Substitutions in a minibinder against a GNAT acetyltransferase

The binder covered a surface made mostly of beta strands, where leucine, isoleucine and tyrosine side chains lay among charged and polar ones, bordered by loops bearing acidic and aromatic residues. This surface belonged to an acetyltransferase (GNAT) family protein from Paenibacillus sp. BC26.

Target sequence: MVSVVETIKVIKFESTYNKEVKQLILSVLSEYGFSFHSEWDSDLDNIEATYSGRSGFWIAVDGSKIIGTSALLEYQNNNAILKRMYLSRTYRGKGIGYRLLDEAISFARTKMYSEILLDTTRTMVQAQKLYTAFGFIKTKEQDELIIYKLKLK

Starting binder, 80 residues: MRVRIQARAYRELTDEERERVKDTIYSNLKDVENLTVTDEGKDFYIVGDFDYEAILFAKVMLEKRSKIKHFFESHKLTEL

In silico complex, binder last:
């Protein structure tokens, strides 16, 4: 197969993709032993309703195939939360996560957010390396839970 | 800011489970000032002085990133 990295595009989410995006995210969650939760995952039933205006949602596509996501959610005090960073297993380790994160951070700077926060776990070693490469700093670690913060101003 | 988080379990927990939940909350939120955790029926009430980051951490603890996450079906935050 020809290299797929050169054909991968990162684009803004549109509501026509909602079903396919939800299926990708659920498949990644299933890989880690998680299933859909009606309360915590309700954003996936109508992504546009949650991620519009000062919030945003992006997808990585390989032709017509949706292979990854990132999102930025407006939060209080002119801050934002990075959410829904997912990548199909076969597309990992190819720089696509960097492009998805870069898109979300660029959006946050354009919207003049003060900070971006995210949560992750100690076992997510590759994700943590990506966050630190972008200048995120660990601000809390308790048990397996980790919070990273990026100051934008 | 002074905040109350009401976390509702999907069932009434046993006394042992309740103590484990409260111990976990106190341990995970030890940097929150004036923290109190009480419970009644299916509900746990977490009250304390939170900043923005501490609120995110508490929600993550209840939803997806701790050993107590599987007990809870919902939560509601109120500024006092």
């Amino acid at each position: 197969m020809v290299s797929v990295v050169e054909t991968i595009k990162v684009i803004k989410f549109e509501s026509t993709y909602n079903k396919e995006v939800k299926q990708l995210i659920l498949s990644v969650l299933s890989e880690y032993g998680f299933s859909f939760h009606s309360e915590w995952d309700s954003d996936l039933d109508n992504i546009e309703a949650t991620y519009s205006g000062r919030s945003g949602f992006w997808i990585a596509v390989d032709g017509s195939k949706i292979i990854g996501t990132s999102a930025l959610l407006e939060y209080q005090n002119n801050n934002a939360i990075l959410k829904r960073m997912y990548l199909s297993r076969t597309y990992r380790g190819k720089g696509i996560g960097y492009r998805l994160l870069d898109e979300a951070i660029s959006f946050a700077r354009t919207k003049m957010y003060s900070e971006i926060l995210l949560d992750t776990t100690r076992t997510m070693v590759q994700a943590q390396k990506l966050y630190t490469a972008f200048g995120f700093i660990k601000t809390k670690e308790q048990d397996e839970l980790i919070i990273y913060k990026l100051k934008l101003k | 800011m002074r905040v109350r988080i009401q976390a509702r379990a999907y069932r009434e927990l046993t006394d042992e489970e309740r103590e484990r939940v409260k111990d976990t909350i106190y341990s995970n939120l030890k940097d929150v000032e004036n923290l109190t955790v009480t419970d009644e029926g299916k509900d746990f009430y977490i009250v304390g002085d939170f900043d923005y980051e501490a609120i995110l951490f508490a929600k993550v603890m209840l939803e997806k990133r701790s050993k107590i996450k599987h007990f809870f079906e919902s939560h509601k935050l109120t500024e006092l």

All structures and outcomes were computed rather than measured, with each change in binding reflecting how a structure prediction model rated that variant's interface.

At the start, the binder's second helix lay across the target's strands, presenting Tyr52, Glu53, Leu56, Phe57 and Val60, while its first helix and the following loop reached the target's Lys140, Gln142 and Asp143. Each candidate was built on and compared with the template, the best design up to that point.

E53G ranked far lower than the starting template. The binder's Glu53 had rested against the target's Leu117 and Ile147, hydrogen bonded to Thr139 and formed a salt bridge with Lys149. With glycine, the model could not place the binder reliably. Glycine offers none of these side-chain interactions and tends to destabilize helices, and either effect could have contributed.

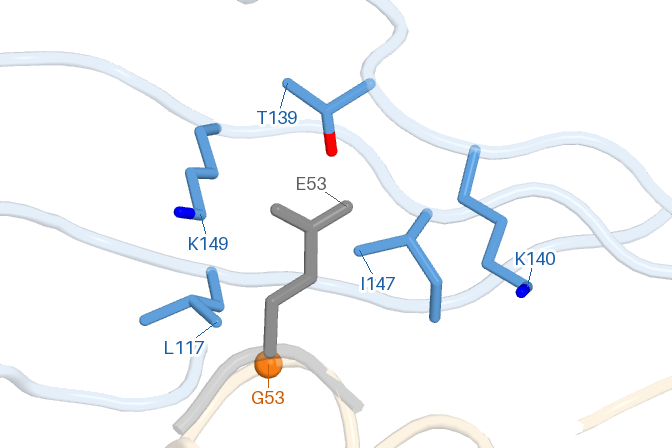
E53G near the target's Leu117, Thr139 and Lys149, with the old side chain in gray, the new residue in orange and target residues in blue. These views use one predicted model apiece and draw its polar contacts as dashes; the text goes by what most predictions agree on, which may be fewer bonds.

K69R left the ranking about where it was. The binder's Lys69, in a loop, had no consistent target partner, and arginine only grazed the target's Phe34. Elsewhere, the hydrogen bond from the binder's Asn28 to the target's Asp143 disappeared, at no evident cost.

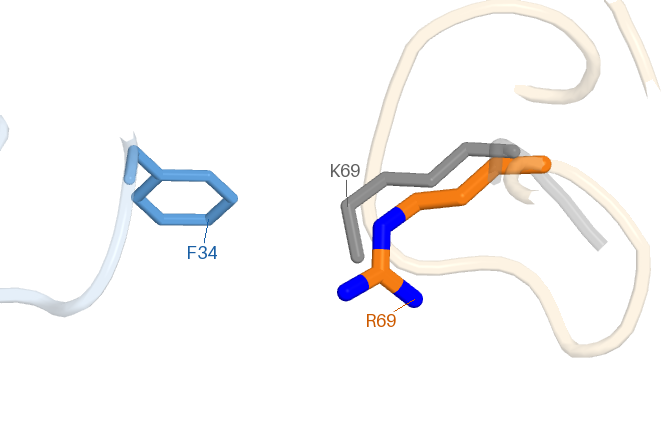
K69R beside the target's Phe34.

E63K/K64M performed on a par with the template. The binder's Lys63 leaned on the target's Trp40 as glutamate had, but brought a positive charge near the target's Lys83. Met64 settled against the target's Glu144 and Leu145, where lysine had only brushed Asp119, and the binder's Tyr10 gained a hydrogen bond to the target's His37. The new contacts and the charge repulsion may have offset each other.

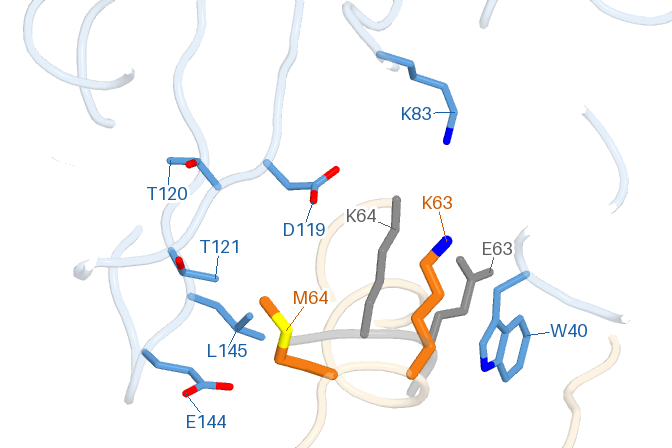
E63K/K64M with the target's Trp40, Lys83, Glu144 and Leu145.

Y52S/S74M underperformed in silico. The binder's Tyr52 had lain against the target's Tyr75, Asn79 and Leu117; serine kept only Tyr75 of these and added a hydrogen bond to Asn77. The binder's Glu53 also lost contact with the target's Leu117, while position 74 stayed marginal to the target's Trp40. Losing the ring's broad surface was the likelier cause, although the substitutions were not separated.

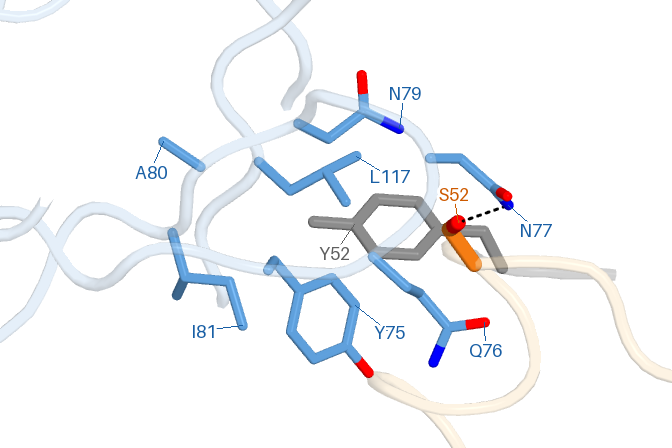
Y52S among the target's Tyr75, Asn77, Asn79 and Leu117.

With Y52W/E53D, the candidate ranked far lower. Its placement was too uncertain for new contacts to be read. Tryptophan may have been too bulky for tyrosine's place beside the target's Tyr75, and aspartate, a carbon shorter than glutamate, may have fallen short of the target's Thr139 and Lys149. Either could have been responsible.

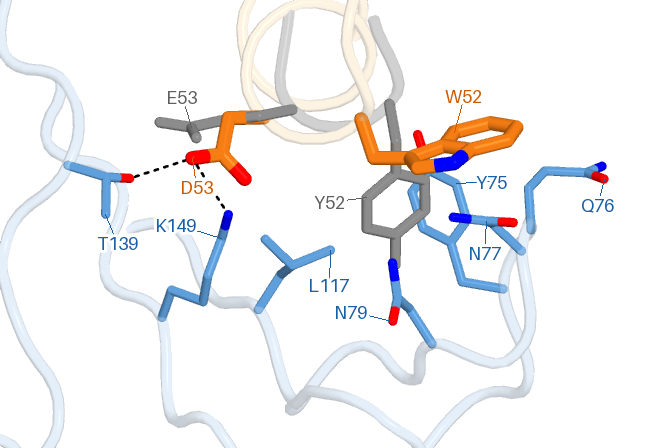
Y52W/E53D near the target's Tyr75, Leu117, Thr139 and Lys149.

L56T/F57K underperformed by a wide margin in silico, and no trustworthy complex emerged. The binder's Leu56 had covered the target's Leu117 and Ile147, and Phe57 had met Lys140, Gln142, Leu145 and Ile147. A small polar residue and a charged one were presumably poor covers for this largely hydrophobic patch, particularly with the target's positive Lys140 nearby.

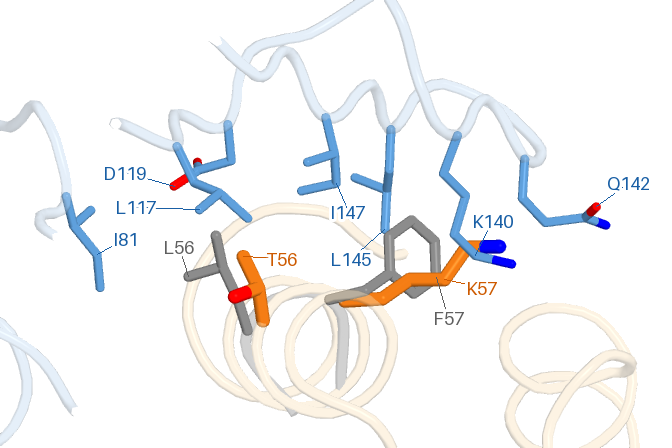
L56T/F57K laid onto the earlier design's pose, with the target's Leu117, Lys140, Leu145 and Ile147.

N28Y made no clear difference to the ranking. The binder's Asn28 had touched the target's Gln142 and hydrogen bonded to Asp143 and, through a backbone contact, Lys140. Tyrosine gave up the Lys140 bond, kept the others and lay against Asp143 and Leu145, apparently an even trade.

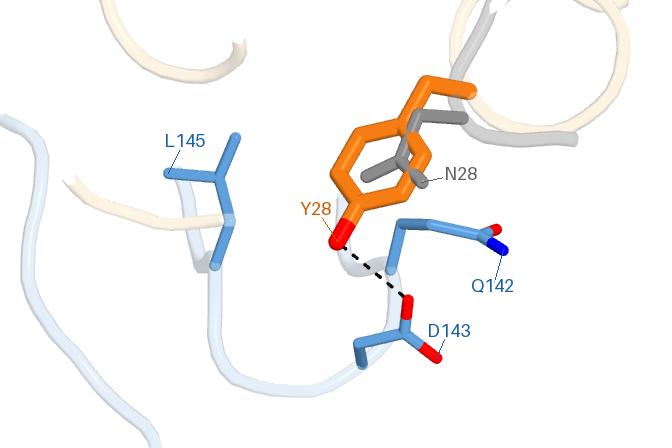
N28Y beside the target's Gln142, Asp143 and Leu145.

V60F/E63K ranked far below the template, with no dependable binding geometry. The binder's Val60 had fitted against the target's Asp119 and Leu145, and Glu63 against Trp40. Since E63K had been tolerated alongside K64M, crowding by the larger Phe60 seemed the more probable cause, though V60F was not tested alone.

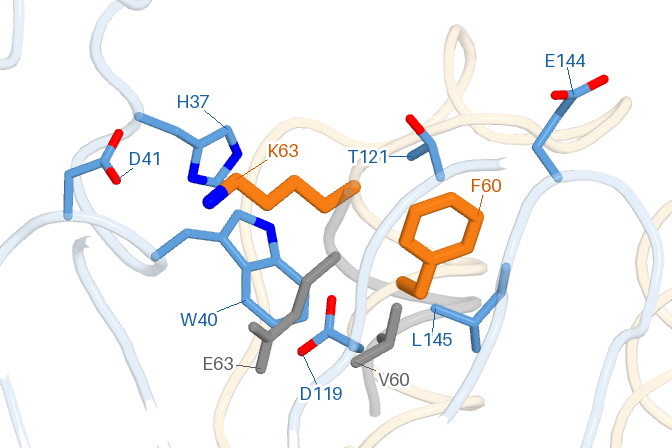
V60F/E63K near the target's Trp40, Asp119 and Leu145.

M1S/E73L ranked lower. Serine lost the faint contact between the binder's Met1 and the target's Gln76, while Leu73 skimmed the target's His37, Glu39 and Trp40 just as glutamate had. The binder's Tyr52 even gained a hydrogen bond to the target's Lys149. These contacts did not explain the decline.

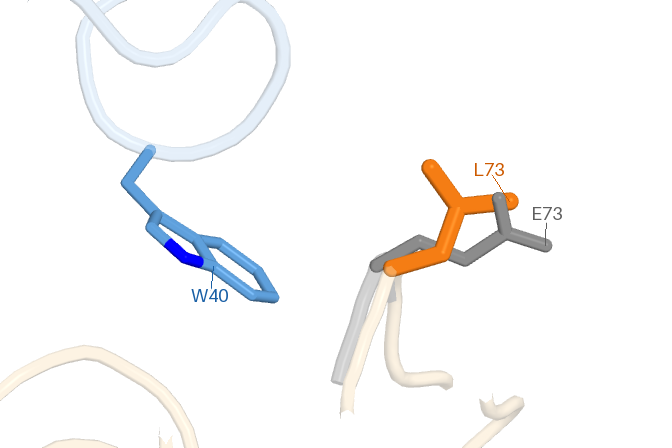
E73L near the target's Trp40.

S27R/L56F outperformed the template in silico. The binder's Arg27 replaced serine's backbone hydrogen bond to the target's Gln142 with a salt bridge to Asp143. Phe56 kept leucine's contacts with the target's Leu117 and Ile147, spread onto Tyr75, Ile81, Leu118 and Asp119, and made a backbone hydrogen bond with Tyr75. Meanwhile, the binder's Glu53 slipped off the target's Ile147. Both fuller coverage of the strands and the new charge pair were plausible contributors, and their shares could not be separated. Both substitutions were carried forward in the new template.

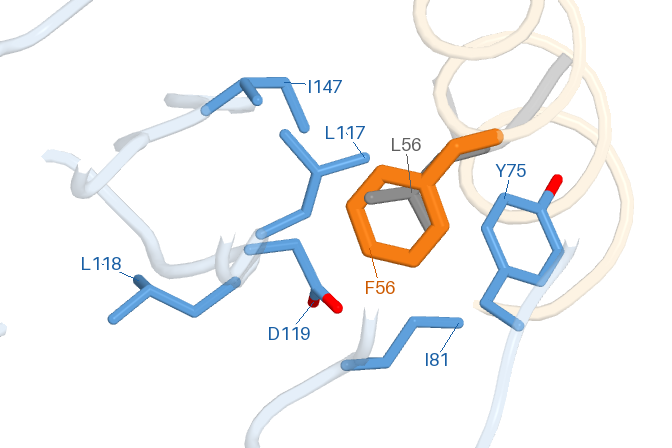
L56F among the target's Tyr75, Ile81, Leu117 and Ile147.

K69R, made on this template, ranked about level with it. The binder's lysine had lightly touched the target's Trp40, and arginine did the same while also brushing Phe34. Such glancing contacts probably gave little reason to prefer one positive side chain over the other.

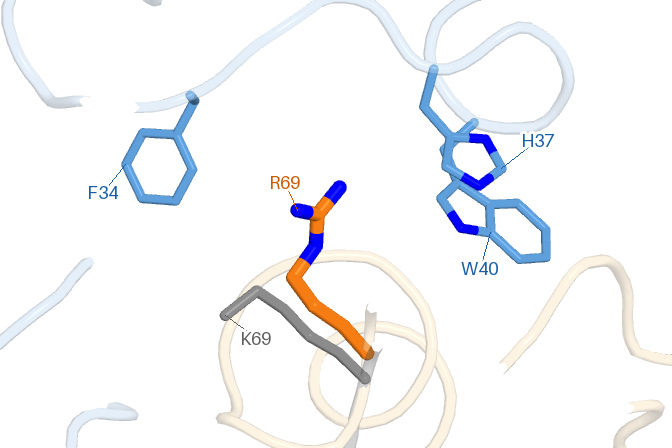
K69R near the target's Phe34, His37 and Trp40.

For E73S, the ranking was essentially unchanged. The binder's residue 73 remained at the fringe of the target's His37, Glu39 and Trp40, suggesting that glutamate's length and charge had contributed little.

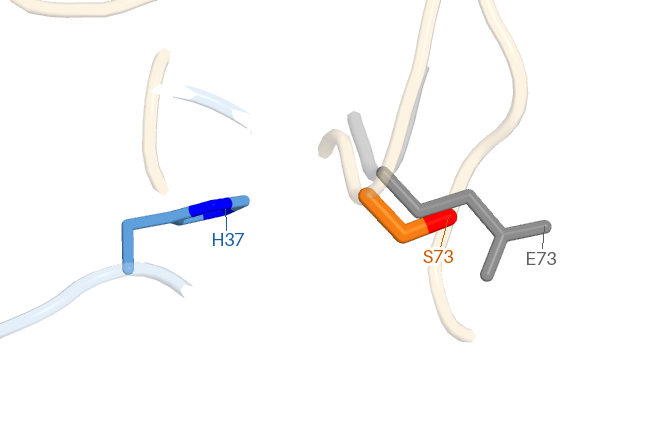
E73S beside the target's His37.

E19K neither outperformed nor underperformed the template in silico. This position in the binder's first helix made no lasting target contact with either side chain, which probably explained why reversing its charge went unnoticed.

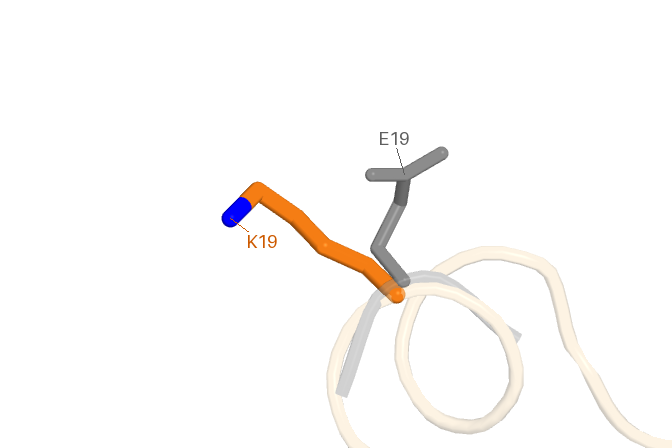
E19K, with no target residue close enough to be drawn.

R65N ranked far higher. The binder's Arg65 had stretched across the target's Asp119, Thr120, Thr121 and Leu145, forming a salt bridge with Asp119. Asparagine gave all of this up and hydrogen bonded to the target's Asp143. Its neighbors gained as well: the binder's Lys64 came to rest on the target's Asp119, and Ser66 hydrogen bonded to Glu144. The shorter side chain may have let this stretch of the binder sit more snugly against the acidic loop, so a residue with many contacts was not necessarily the best fit. This candidate became the template, retaining Arg27 and Phe56.

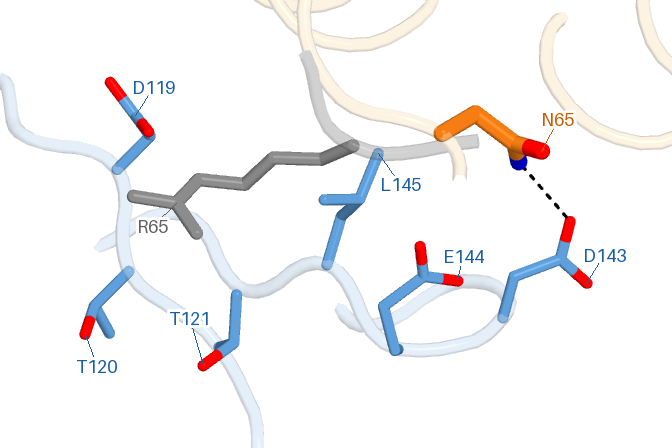
R65N with the target's Asp119, Thr121, Asp143 and Glu144.

E73K ranked alongside the new template. Like the binder's glutamate before it, lysine made only fleeting contact with the target's His37, Glu39 and Trp40, presumably too little for the opposite charge to matter.

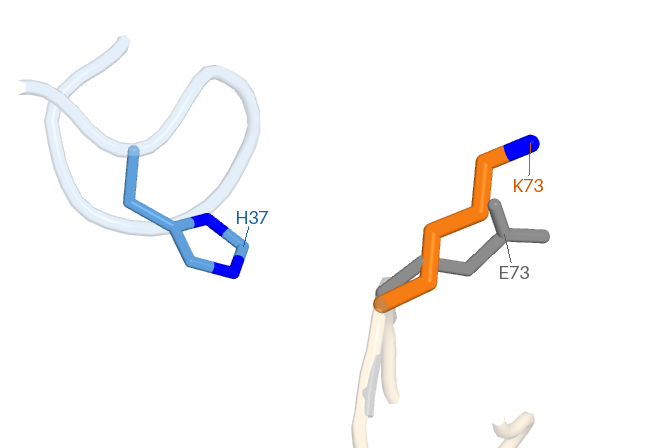
E73K beside the target's His37.

F57Y matched the template in silico. The binder's Tyr57 preserved contacts with the target's Lys140, Leu145 and Ile147 but lost Gln142. Keeping the aromatic ring appeared sufficient, and the hydroxyl found no hydrogen-bond partner on the target.

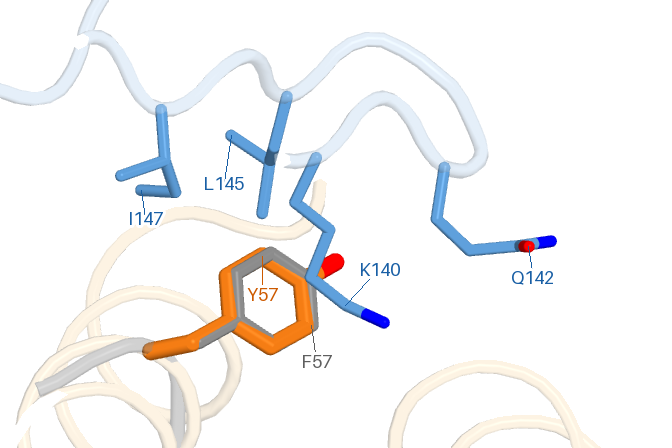
F57Y among the target's Lys140, Gln142, Leu145 and Ile147.

M61Q ranked below the template. The binder's Met61 had only grazed the target's Leu145, and glutamine similarly grazed Leu145 and Gln142. The larger changes were indirect: the binder's Phe57 left the target's Leu145, and Asn28 lost its backbone hydrogen bond with the target's Lys140. New contacts from the binder's Asn65 to the target's Leu145, and a salt bridge from the binder's Lys67 to the target's Asp143, apparently did not compensate. Methionine may have helped hold its neighbors in position.

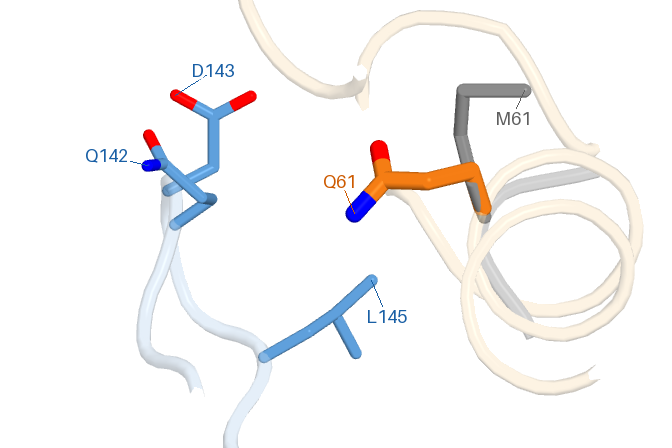
M61Q near the target's Gln142, Asp143 and Leu145.

The best design overall carried S27R/L56F/R65N. It ranked far higher than the starting binder, and its interface was predicted with confidence.

Final binder: MRVRIQARAYRELTDEERERVKDTIYRNLKDVENLTVTDEGKDFYIVGDFDYEAIFFAKVMLEKNSKIKHFFESHKLTEL

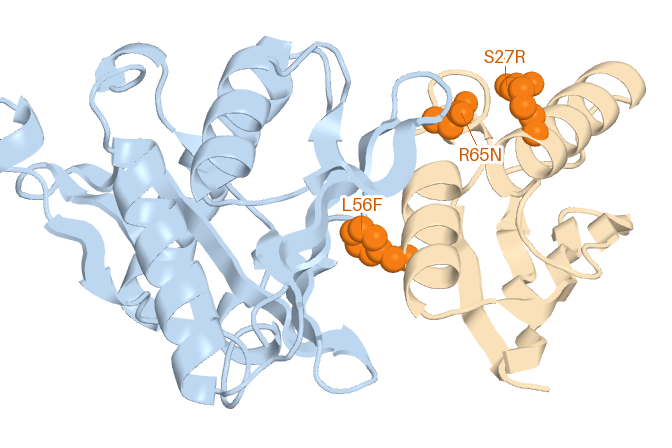
The final complex, with the target in pale blue, the binder in pale orange and side chains that differ from the start as orange spheres.

Against this target, the predictions favored a helix that covered the hydrophobic strand surface with well-fitted side chains. The binder's Tyr52 and Phe56 lay over the target's Tyr75 and Leu117, phenylalanine or tyrosine at 57 covered the target's Leu145 and Ile147, and compact Val60 sat by the target's Asp119. Glutamate at binder position 53 supplied both nonpolar contact and a salt bridge to the target's Lys149, and methionine was preferred to glutamine at 61.

Around that core, the favored design met the target's charges with polar partners: the binder's Arg27, Asn28 and Asn65 at Asp143, Ser66 at Glu144, Lys64 at Asp119 and Asp31 at Lys140. The clearest single gain came from asparagine replacing arginine at 65, whereas the lone substitutions at binder positions 19, 28, 69 and 73 changed little. The predictions argued against glycine at 53 and, on the evidence of paired substitutions only, against serine or tryptophan at 52, aspartate at 53, threonine at 56, lysine at 57 and phenylalanine at 60.